Engineer: The target is an RbsD/FucU family protein from Neglectibacter timonensis: MLRHIPRNITPDLMDVLMRMGHGDEIVFGDANFPAESMGQRVVHAEGDTIENLLASILPFFPLDDYVEENAVLMSVVAGKGEEPAVWNKYRDLLERYDEEKAFTGFSFLSRQEFYARARTAVAVVATGEREKYSNIILKLGVVK

The starting nanobody, numbered sequentially along its chain, is: EVQLVESGGGLVQAGGSLRLSCVASGIILSKYIMAWYRQPPGNERDWVATIRREIIVYADSVKGRFTVSRDNAKNTLYLQMNSLEPEDTATYYCWDSDHKIWGQGTLVTVSS

Analyst: Every structure here, and every gain, loss or lack of change, is computed rather than measured.

Engineer: The first design makes the binder mutations R52->E + D98->E + K100->N, in CDR2 and CDR3. The starting nanobody has no reliable pose, so its contacts are unknown. Is the complex predicted to strengthen or weaken?

Analyst: It is predicted to weaken. The variant has no reliable pose either, so contacts cannot explain why. The start remains the parent sequence.

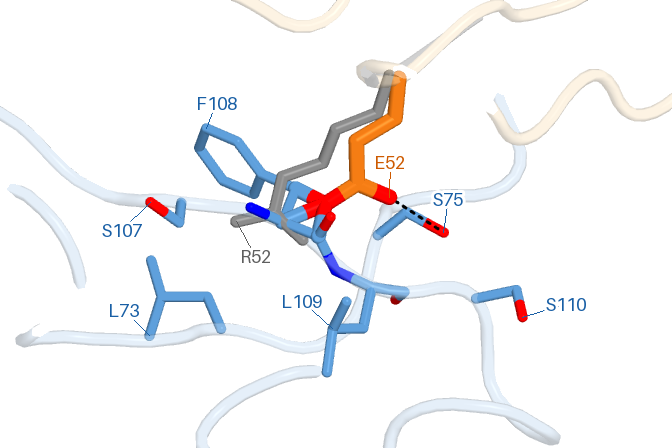
R52->E, with the old binder overlaid on the new pose, shows the old side chain in gray, the new in orange, and target L73, S75 and S107 to S110 in blue. Each close-up shows one of several predicted models, with close polar atoms joined by dashes; a bond that most other predictions lack is treated as absent in the text.

Engineer: Does K31->L + Y32->F, at CDR1 positions with no known contacts, outperform the parent sequence?

Analyst: Yes, predicted binding is far better, and both mutations carry forward. A credible pose emerges, with binder F32 against target V67, though L31 finds no steady partner. A more hydrophobic loop may suit this surface, but neither mutation can be credited alone.

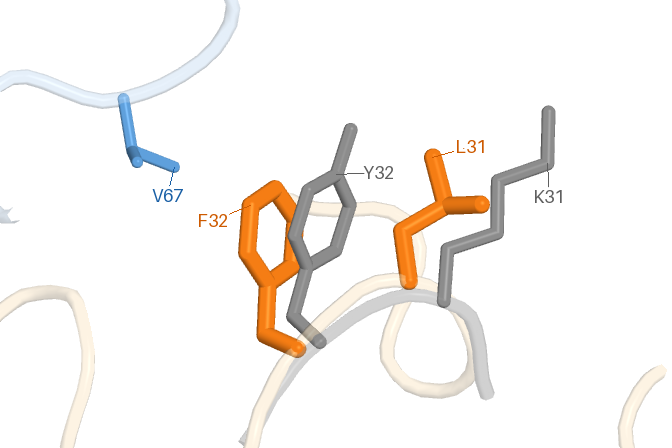
Y32->F and K31->L are shown with target V67.

Engineer: In CDR1, F32 rests on target V67, I33 on target R117, and M34 has no steady contact. Following F32->L + I33->G + M34->I, how does the binder compare?

Analyst: It is predicted to bind better and becomes the parent sequence. The pose shifts: binder L32 and I28 meet target Y66, I28 adds a backbone hydrogen bond to it, and L31 reaches target H22. G33 and I34 make no steady contact, and binder W47 leaves target Q112 and A116. Glycine's flexibility may help the loop settle around Y66.

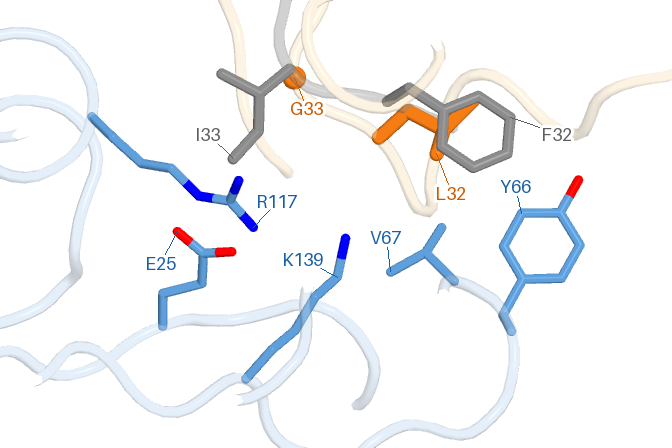
F32->L and I33->G are shown with target E25, Y66, V67, R117 and K139.

Engineer: Binder L32 touches target Y66. In CDR2, R52 forms a salt bridge with target E25 and a hydrogen bond with T120, while I56 has no stable partner. Is L32->Y + R52->Y + I56->T deleterious?

Analyst: Yes, severely so in the prediction, and the parent sequence stays. No dependable pose remains. Tyrosine cannot replace arginine's salt bridge, which may contribute.

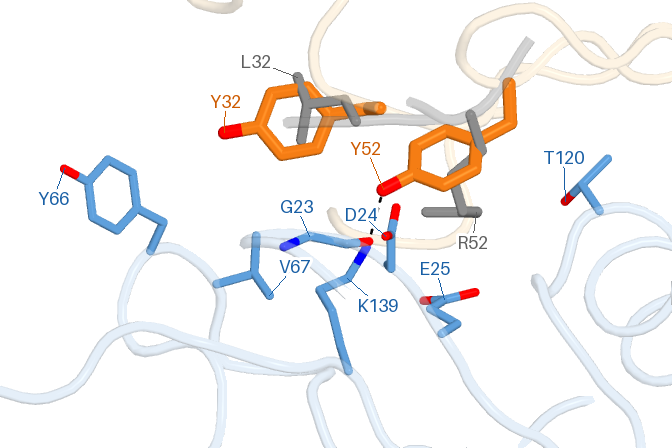
R52->Y and L32->Y are shown with target E25, Y66, V67, T120 and K139.

Engineer: Binder L31 lies against target H22 and Y66, its backbone hydrogen-bonded to K139. In CDR2, I55 nestles among target Q40, T120 and V122. Does L31->K + I55->V strengthen or weaken the complex?

Analyst: It greatly weakens the modelled complex and is dropped. The pose becomes uncertain. Lysine puts charge where leucine packed, and valine shortens a well-surrounded side chain; either could be responsible.

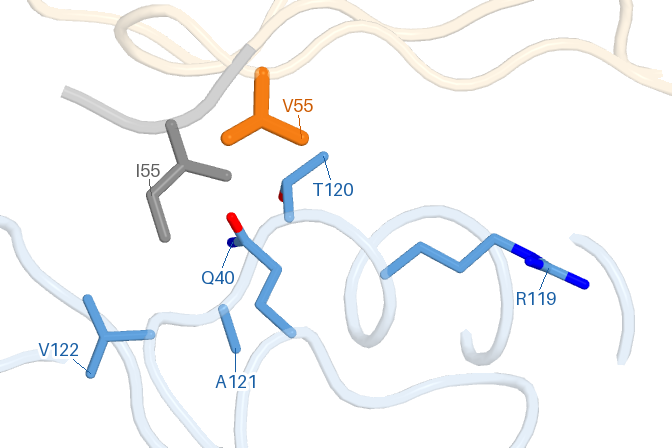
I55->V is shown with target Q40, R119, T120, A121 and V122.

Engineer: I27 in CDR1 only grazes target Y66, while I55 sits against target Q40, T120 and V122. Does I27->P + I55->L outperform the parent sequence?

Analyst: No, it is predicted to underperform badly, and cannot be placed reliably. Proline may constrain CDR1, or leucine's different branching may fit poorly.

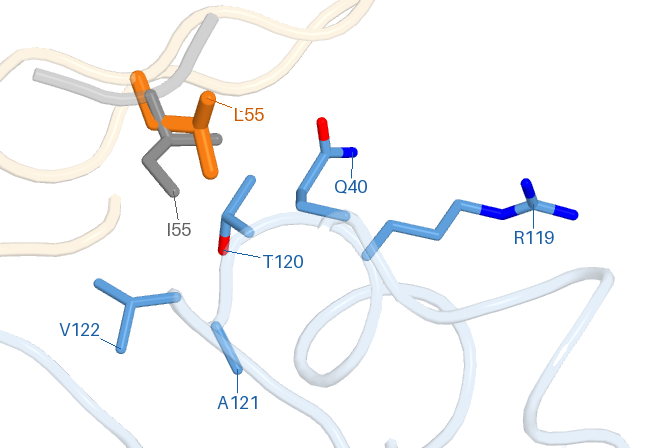
I55->L is shown with target Q40, T120 and V122.

Engineer: Binder L31 contacts target H22, Y66 and K139, and K100 in CDR3 forms a salt bridge with target E69. How does binding compare after L31->N + K100->L?

Analyst: It is expected to be far worse, with no clear pose. A hydrophobic contact turns polar and a charged one turns hydrophobic, so both may be mismatched.

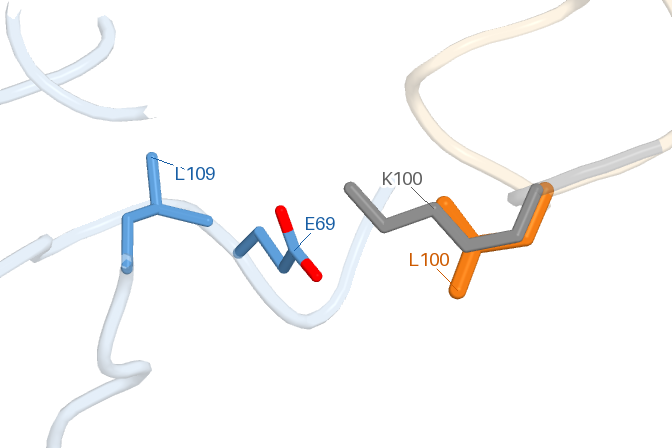
K100->L is shown with target E69 and L109, the variant overlaid on the parent's pose.

Engineer: Binder G33 has no steady contact, R52 holds target E25 and T120, and H99 in CDR3 brushes target V67. Is G33->P + R52->Y + H99->N deleterious?

Analyst: Yes, computed binding falls sharply, and the pose is unresolved. Losing arginine's charge is again a plausible cause, as is stiffening CDR1 with proline.

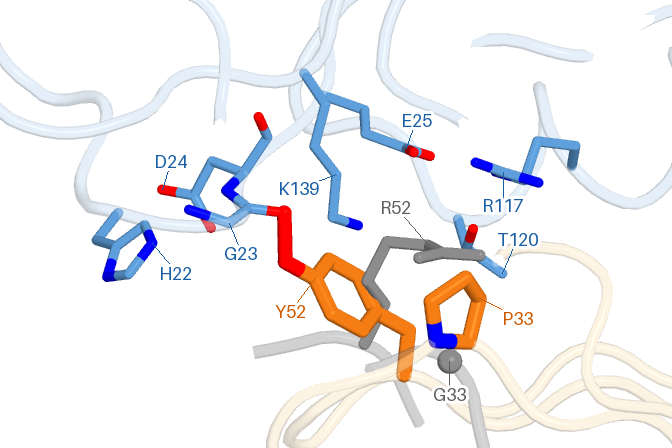
R52->Y and G33->P are shown with target H22, E25, R117, T120 and K139.

Engineer: Binder I28 leans on target Y66, I55 on target Q40, T120 and V122, and D98 forms salt bridges with target R117 and K139. Does I28->F + I55->L + D98->E strengthen or weaken the complex?

Analyst: The predicted complex is much weaker, with no trustworthy pose. Each mutation preserves hydrophobicity or charge, which suggests that shape or reach matters at one or more of these sites.

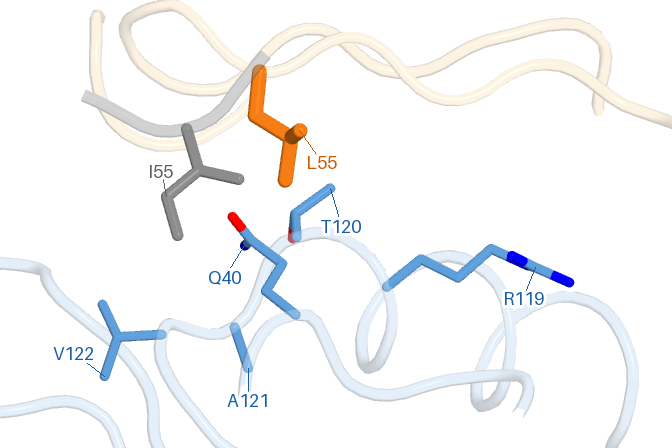
I55->L is shown with target Q40 and R119 to V122.

Engineer: With those same contacts at binder I28 and D98, does I28->E + D98->N outperform the parent sequence?

Analyst: No, it falls far short in the prediction and has no settled placement. Glutamate probably suits the ring of target Y66 poorly, and neutral asparagine cannot form aspartate's salt bridges.

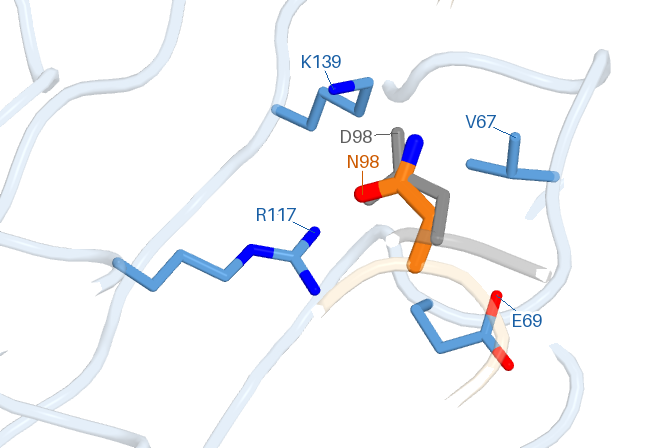
D98->N is shown with target V67, E69, R117 and K139.

Engineer: G26 in CDR1 has no lasting contact, and H99 just skims target V67. Following G26->H + H99->N, how does the binder compare?

Analyst: It is predicted to bind better and becomes the parent sequence. Binder H26 grazes target Y66, and N99 grazes target V67. Binder D98 no longer lies close to target E69, perhaps easing repulsion between the acids, but the light new contacts explain little.

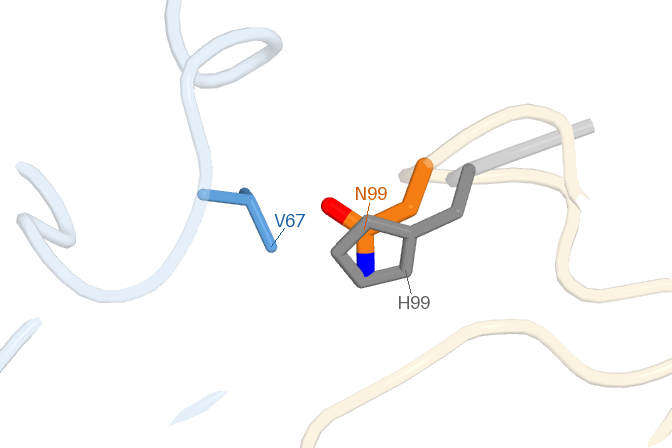
H99->N is shown with target V67.

Engineer: T50 in CDR2 rests on target T120. In CDR3, S97 brushes target E69, while D98 touches target V67 and bridges R117 and K139. Is T50->S + S97->D + D98->E deleterious?

Analyst: Yes, modelled binding is far worse, and the parent sequence stays. With no convincing pose, the causes are guesses: a lost methyl group at 50, a new acid near target E69, or an overlong one at 98.

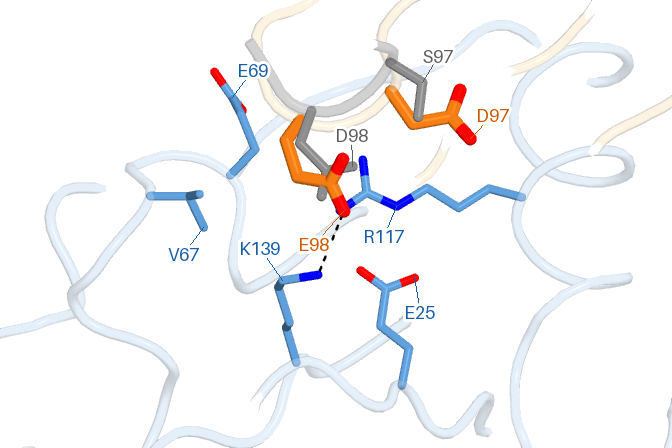
D98->E and S97->D are shown with target E25, V67, E69, R117 and K139.

Engineer: Binder I28 packs against target Y66 and hydrogen-bonds to it through the backbone, and N99 lightly touches target V67. Does I28->V + N99->S strengthen or weaken the complex?

Analyst: It weakens the predicted complex and is not kept. V28 retains both interactions, but S99 has no steady contact, and binder D98 is again near target E69. Renewed repulsion or valine's smaller surface could account for it.

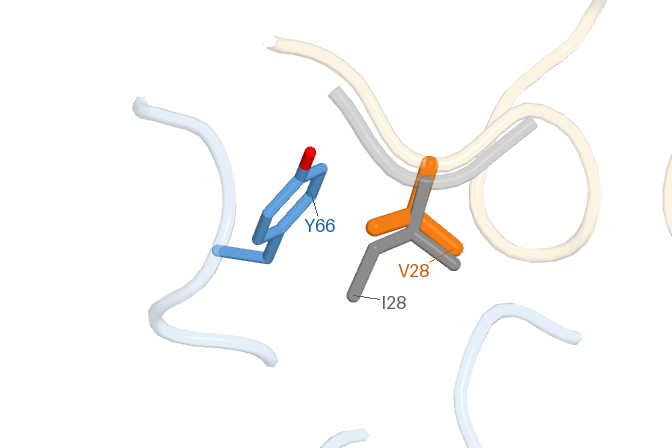
I28->V is shown with target Y66.

Engineer: With binder I28 on target Y66 and S97 just reaching target E69, does I28->Y + S97->A outperform the parent sequence?

Analyst: No, it is predicted to underperform by a wide margin. Y28 still meets target Y66, but its backbone hydrogen bond is gone, as is binder L32's packing there. A97 grazes target E69 and R117, and binder K100 gains packing against E69. The bulky ring may disturb how CDR1 fits.

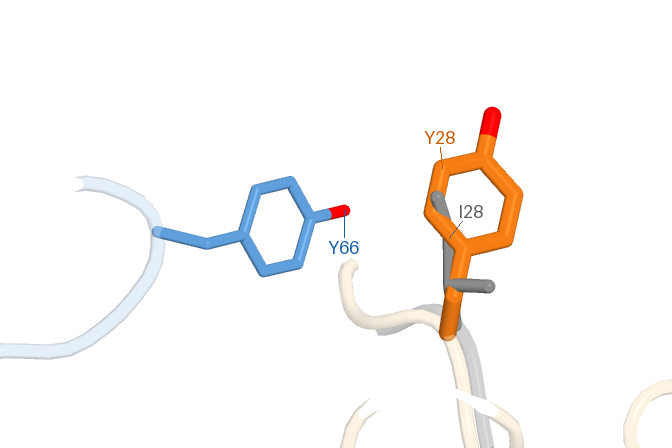
I28->Y is shown with target Y66.

Engineer: Binder S97 skims target E69, and D98 pairs with target R117 and K139. How does binding compare after S97->R + D98->P?

Analyst: It is computed to be far worse, with no reliable pose. Proline removes the bridging acid, and arginine may be repelled by those basic target residues.

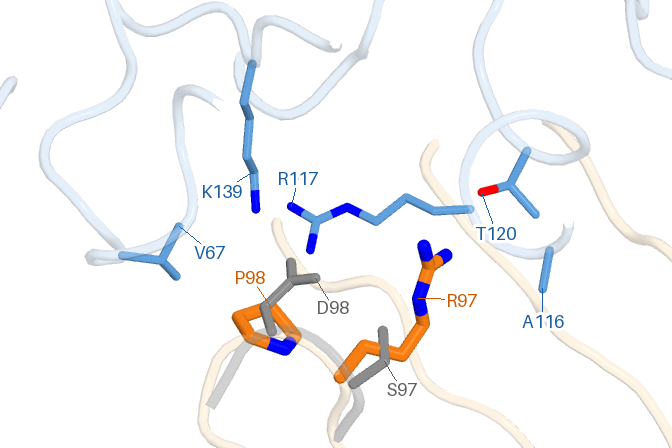
S97->R and D98->P are shown with target V67, R117 and K139, the variant overlaid on the parent's pose.

Engineer: Which design is best overall?

Analyst: The one carrying G26->H + K31->L + Y32->L + I33->G + M34->I + H99->N, with a confident interface and far better predicted binding than the start: EVQLVESGGGLVQAGGSLRLSCVASHIILSLLGIAWYRQPPGNERDWVATIRREIIVYADSVKGRFTVSRDNAKNTLYLQMNSLEPEDTATYYCWDSDNKIWGQGTLVTVSS

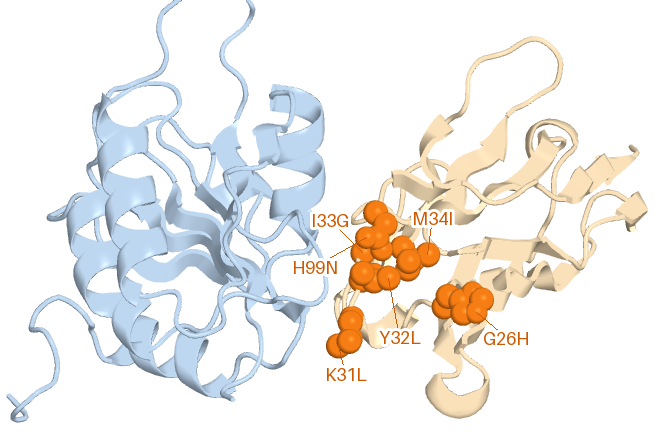
The whole final complex shows the target in pale blue, the binder in pale orange, and side chains changed from the start as orange spheres.

Engineer: What does this target want from a binder?

Analyst: The predictions favor aliphatic CDR1 residues, I28, L31 and L32, around target Y66, with L31 also reaching target H22. In CDR2, they favor positive R52 and R53 opposite target E25 and D24, T50 against target T120, I55 among target Q40, T120 and V122, and V57 against target R119. R53 and V57 are never varied, so their case rests on contacts alone. In CDR3, they favor the short acid D98 between target R117 and K139, and positive K100 beside target E69.

They disfavor aromatic or acidic residues at binder position 28, polar ones at 31, lost salt bridges, and even conservative swaps at 28, 55 and 98. These mutations all come in combinations, so each single-position preference is an inference.